User: The target is a polyisoprenoid-binding protein from Sphingomonadaceae.

Target sequence: MALACLAGRAARASPSLRVACPIPIKAARRRLMMMLSALLAMLGGFLQPAERRYAVDPARSTVNATVGFFGIGSKTARFPRVDGAVTVGEGGVRLDVRLDAAALKASDGVTERRLKGENFFDVGRYPVVSFAGAGLKPTGPAAGTIQGNLTARGVTRPVTLEVRFSRPVAALGSGERFHVSAKTEIDRRDFGMTAYPVVVGRRVRIVIEADLQPSG

Starting nanobody, numbered sequentially along the chain: QVQLVETGGGLVQPGGSLRLSCAASGFTFSSYTMGWARQVPGKGLEWVSYIFPDGYTGYQDSVKGRFTISRDNAKSTVYLQMNSLKPEDTAVYYCATLGYSSSDPSGRDSWGQGTQVTVSS

Expert: Every structure and binding outcome here is a computed prediction, and none comes from an experiment.

User: What does P53→K do in the binder's CDR2?

Expert: This variant is predicted to bind far more weakly than the starting design. P53 rests against the target's R98, whereas with lysine the nanobody has no reliable placement. A positive charge beside that arginine may be unwelcome, and losing proline may also loosen the loop. The starting design remains the incumbent.

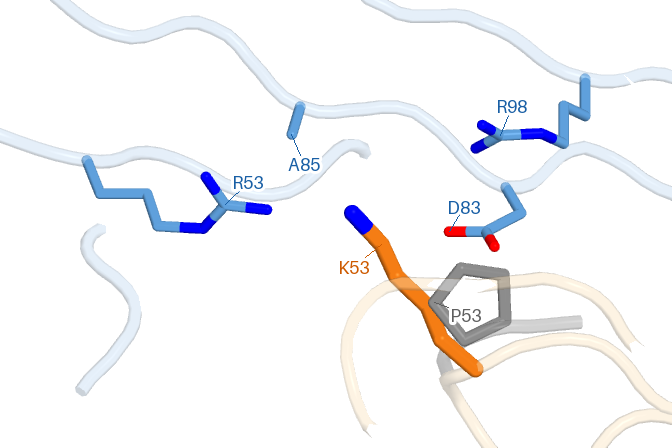
P53→K near target R53, D83 and R98, with the old side chain in gray, the new one in orange and target residues in blue. Throughout, dashed lines are the polar contacts of just the one model drawn; only those that persist from model to model count as bonds in the text.

User: What about R108→K, in CDR3?

Expert: It is predicted to bind more tightly, and it becomes the incumbent. R108 has no consistent contact with the target, and K108 only grazes the target's T156. The substitution keeps the positive charge on a smaller group, but so faint a contact does little to explain the gain.

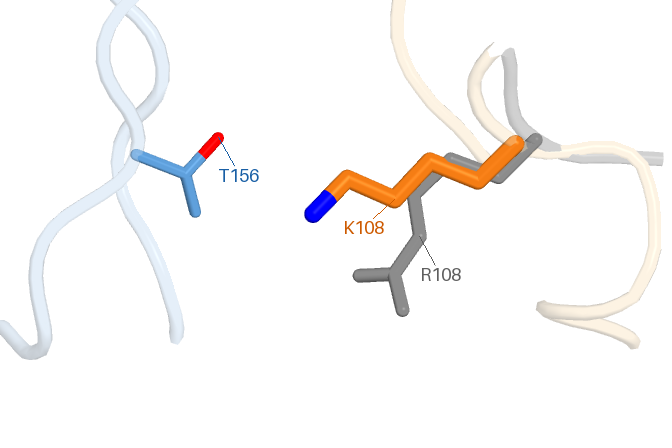
R108→K beside target T156.

User: With K108 in place, how does S102→G fare in the same loop?

Expert: Predicted binding is far weaker. In the incumbent, S102 hydrogen-bonds to the target's D96 through both backbone and side chain, while sitting against target R94 and A132. The glycine variant has no dependable bound arrangement. Glycine removes the hydroxyl and frees the backbone, and either change could undo the attachment to D96.

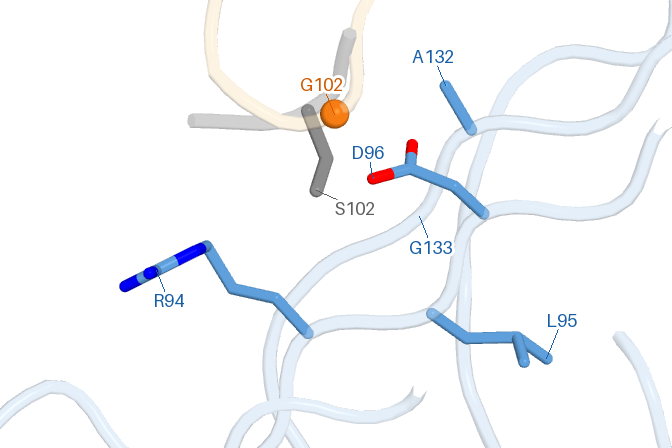
S102→G overlaid on the earlier design's pose, with target R94, D96 and A132.

User: And S102→N?

Expert: This too is predicted to bind far more weakly than the incumbent. The complex is too uncertain to assign contacts to N102. Asparagine can form hydrogen bonds, so polarity alone appears insufficient. Its larger amide may not fit where serine's short hydroxyl meets the target's D96.

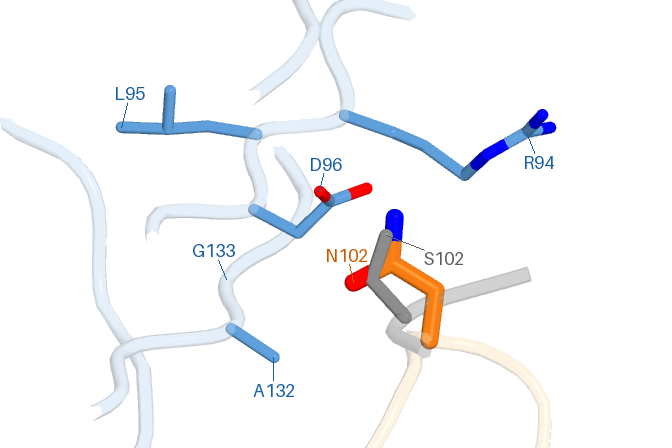
S102→N among target R94, D96, A132 and G133.

User: Back in CDR2, what happens with Y56→R?

Expert: The variant is expected to bind far more weakly, so Y56 stays. The tyrosine lies against the target's R81 and D100 and hydrogen-bonds to that aspartate. With arginine, no trustworthy complex emerges. Although arginine could in principle pair with D100, it gives up the aromatic ring and brings positive charge toward R81, which may account for the loss.

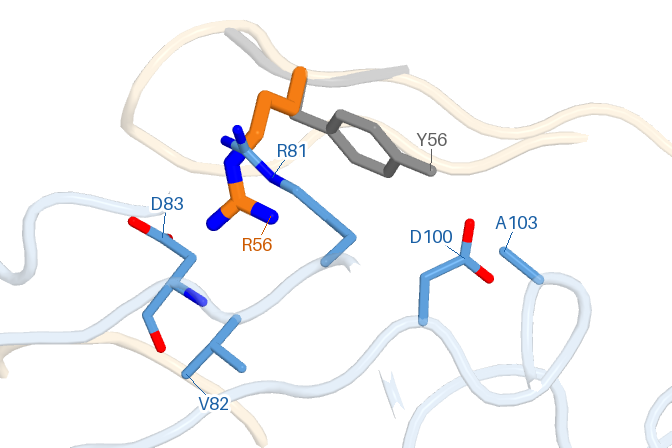
Y56→R overlaid on the earlier design's pose, with target R81, D83 and D100.

User: How does Y50→F, also in CDR2, compare?

Expert: It is predicted to bind more tightly, making R108→K + Y50→F the incumbent. F50 loses tyrosine's hydrogen bond to the target's D100 but keeps the ring against target D100, P127 and V128. Elsewhere, binder Y100 gains packing against target N149, while binder F52 loses touch with target D100, and binder L98 with target P127. The ring seems to be what matters on this partly nonpolar patch, and the hydroxyl's bond may not repay the cost of shedding water.

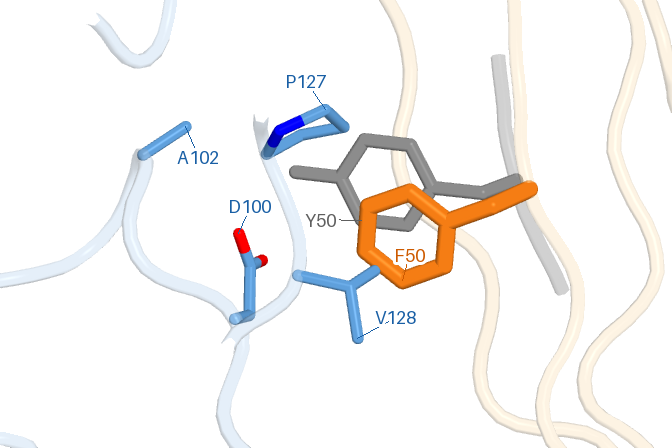
Y50→F with target D100, P127 and V128.

User: What does S102→L do in CDR3 on that background?

Expert: The prediction is that it binds far more weakly. L102 still touches the target's R94 and A132 and also reaches G133, but the backbone and side-chain hydrogen bonds to D96 disappear. Binder F52 also loses contact with target L99. Added nonpolar bulk apparently cannot replace serine's polar attachment to this strand.

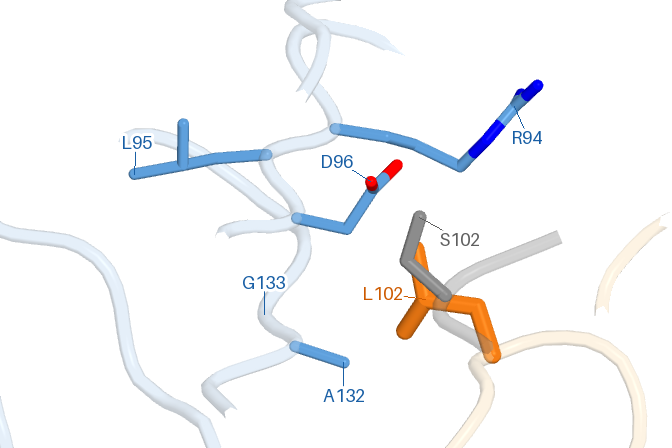
S102→L alongside target R94, D96, A132 and G133.

User: And P53→L in CDR2?

Expert: It is predicted to bind about as tightly as the incumbent, which keeps its proline. L53 preserves the contact with the target's R98 and adds a backbone hydrogen bond to D83, while binder F52 regains contact with target D100. These additions bring no clear benefit, but they suggest that proline's ring is not essential here.

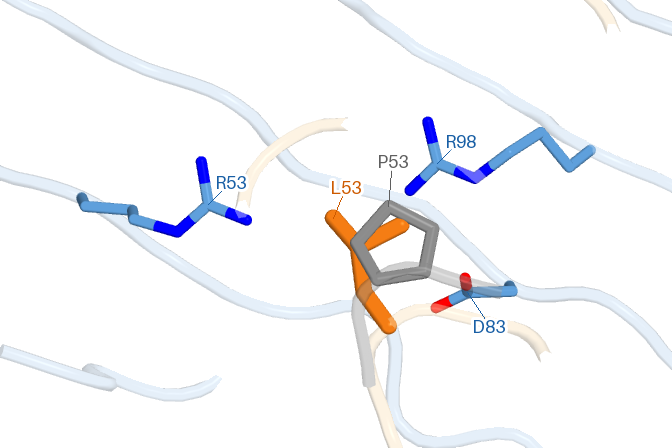
P53→L near target R53, D83 and R98.

User: What is the result of S101→Y in CDR3?

Expert: Modelled binding is far weaker. S101 only brushes the target's D96 and A132, and Y101 finds no lasting contact. The effects reach CDR2, where F52 loses the target's L99 and V128, and P53 loses R98. One reading is that accommodating the large ring shifts the nanobody, so even a lightly contacting position may need to stay small.

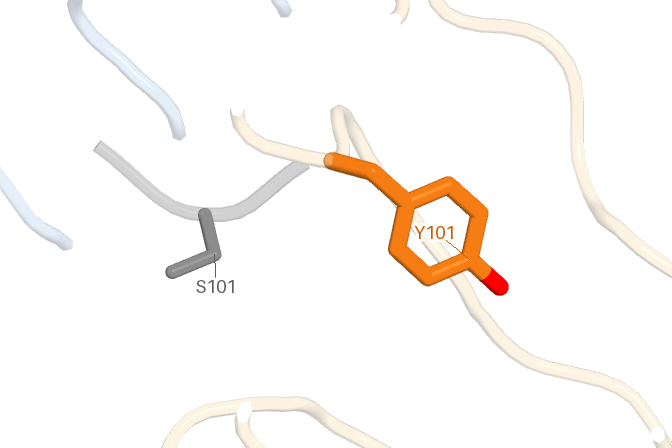
S101→Y with the old binder overlaid on the new pose and no target residue near enough to draw.

User: How about S102→M next door?

Expert: Methionine is predicted to make the nanobody bind far more weakly. No reliable bound geometry remains. Its long, flexible side chain cannot reproduce serine's hydroxyl bond to the target's D96. Together with glycine, asparagine and leucine, it suggests that this site needs both small size and a hydrogen-bonding group.

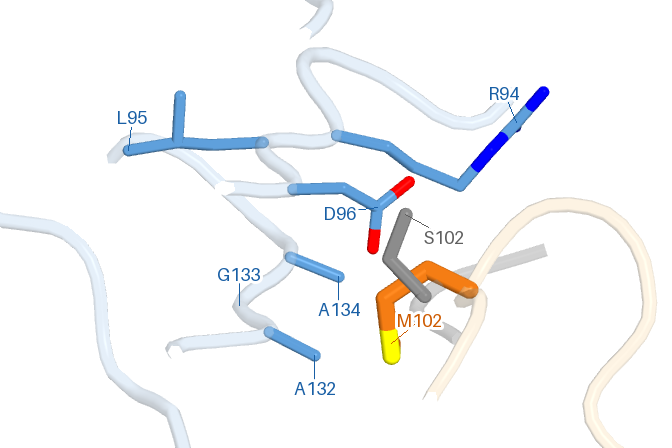
S102→M amid target R94, D96, A132 and G133.

User: What does F50→M do in CDR2?

Expert: It is predicted to bind far more weakly, and F50 is retained. Phenylalanine covers the target's D100, P127 and V128, whereas the methionine variant cannot be placed with confidence. Being nonpolar is apparently not enough. The flat, rigid ring shared by tyrosine and phenylalanine probably fits this surface better than a flexible chain.

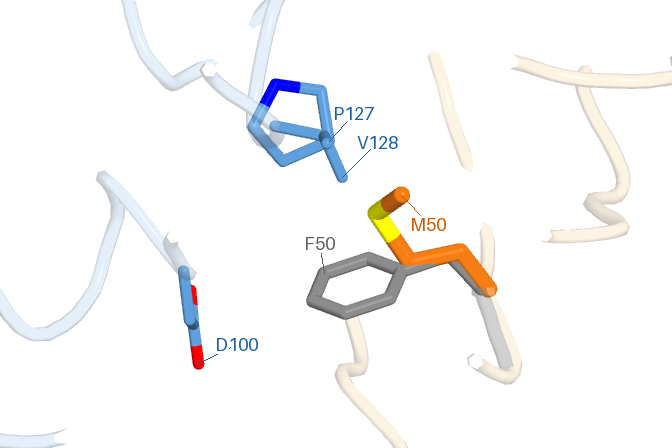
F50→M overlaid on the earlier design's pose, with target D100, P127 and V128.

User: And Y100→P in the binder's CDR3?

Expert: Computed binding is far weaker than the incumbent's. Tyrosine lies against the target's A132 and N149, but proline reaches only A132. Binder S102 also loses its contact with A132, and binder F52 with target L99. Proline shortens the side chain and constrains the backbone, so the cost may combine lost reach with a distorted loop.

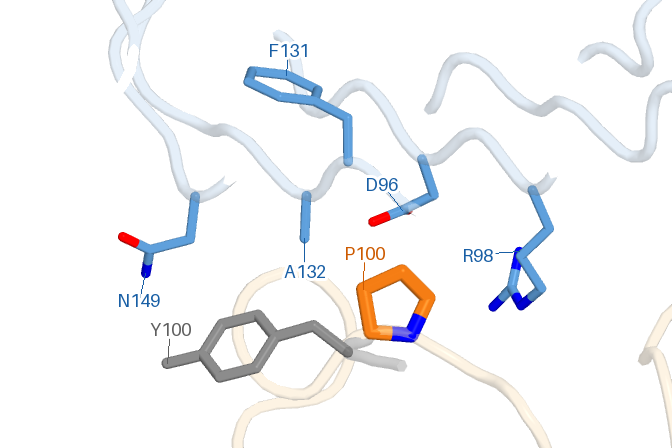
Y100→P with target D96, R98, A132 and N149.

User: How does F52→N fare in CDR2?

Expert: This variant is predicted to bind far more weakly. F52 spans the target's D83, R98, L99 and V128, bridging several strands, and with asparagine the predicted complex is unreliable. A small polar amide probably cannot supply the broad packing surface of the phenyl ring.

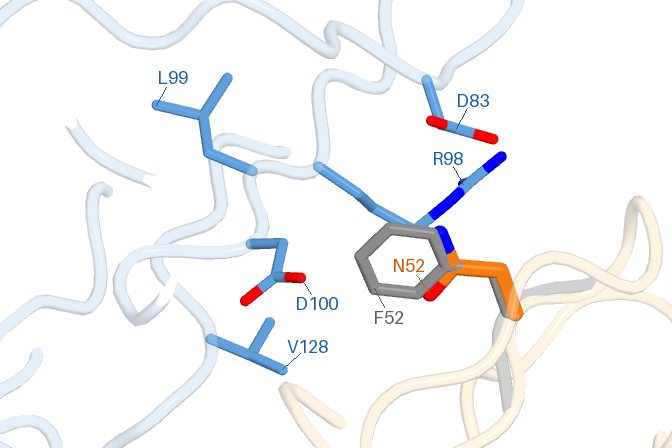
F52→N overlaid on the earlier design's pose, with target D83, R98, L99 and V128.

User: What about its neighbor, with P53→H?

Expert: The nanobody is expected to bind far more weakly. H53 trades proline's contact with the target's R98 for packing and a hydrogen bond with D83. Binder T33 gains a hydrogen bond to R98, and binder F52 touches target D100. Those new contacts do not explain the drop. Packing against R98 from this position may be what counts, since proline and leucine both provide it.

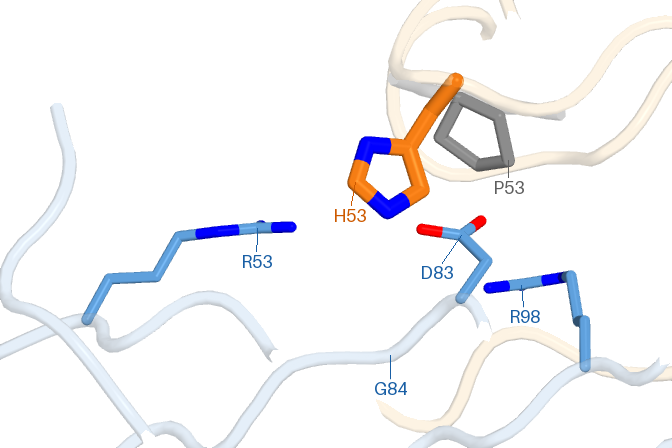
P53→H near target R53, D83, G84 and R98.

User: What happens with D54→S in the same loop?

Expert: It is predicted to bind more tightly, and it joins R108→K + Y50→F in the incumbent. D54 forms a salt bridge with the target's R81 but also sits close to the negatively charged D83. S54 gives up the salt bridge and hydrogen-bonds to D83 instead. Replacing that repulsion with a favorable polar contact seems to be worth more than the lost ion pair.

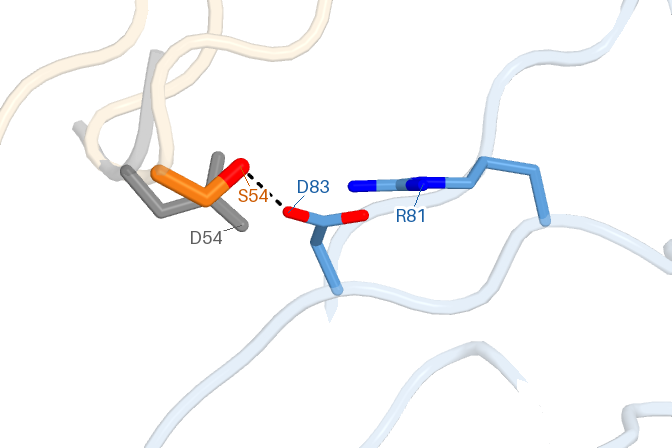
D54→S beside target R81 and D83.

User: And T33→M, in CDR1?

Expert: This one is predicted to bind more weakly, so T33 stays. Threonine just skims the target's R98 and V128, while methionine packs against both and against S130. However, binder Y100 loses its contact with target A132 and its hydrogen bond to N149, touching T156 instead, and binder F52 loses target L99. The extra bulk may gain local packing by displacing more useful contacts.

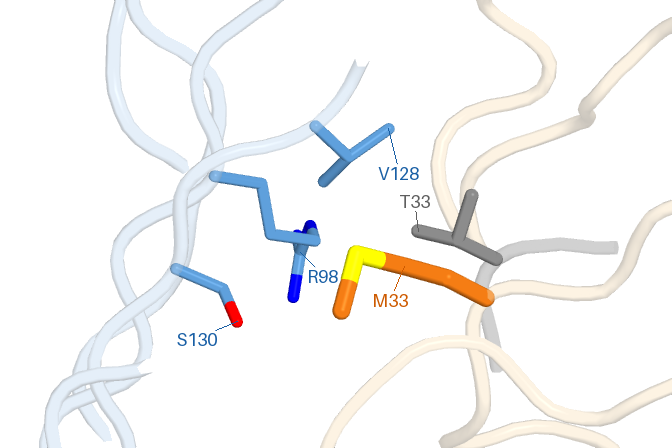
T33→M with target R98, V128 and S130.

User: Which design comes out best overall?

Expert: The nanobody carrying Y50→F + D54→S + R108→K. It is predicted to bind far more tightly than the starting design, and its interface is modelled with confidence.

Final sequence: QVQLVETGGGLVQPGGSLRLSCAASGFTFSSYTMGWARQVPGKGLEWVSFIFPSGYTGYQDSVKGRFTISRDNAKSTVYLQMNSLKPEDTAVYYCATLGYSSSDPSGKDSWGQGTQVTVSS

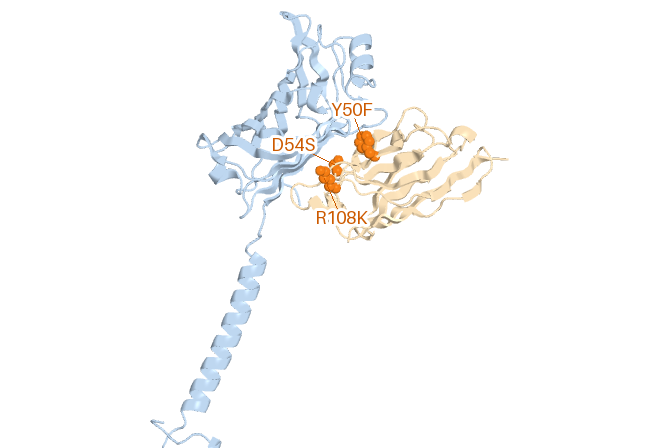
The whole final complex, with the target in pale blue, the binder in pale orange and the side chains that differ from the start as orange spheres.

User: What does this target want from a binder?

Expert: The predictions favor aromatic rings laid across the target's strands, with small polar residues meeting its aspartates. In CDR2, that means F50 against target P127 and V128, F52 across D83, R98, L99 and V128, and Y56 against R81 and D100. Binder position 53 suits proline or leucine resting on target R98, and position 54 favors neutral serine over a negative charge beside target D83.

In CDR3, they favor Y100 reaching target A132 and N149, a small residue at 101, and S102 hydrogen-bonding to target D96. Lysine is preferred to arginine at 108, for unclear reasons. Binder S103 touches target R94, and framework W47 hydrogen-bonds to the target's loop backbone at G124 and R125, though no variant tests either position.

The predictions argue against removing the interface rings, replacing S102, putting lysine or histidine at binder position 53, or adding bulk at 33 or 101, where a larger side chain appears to disturb established contacts elsewhere.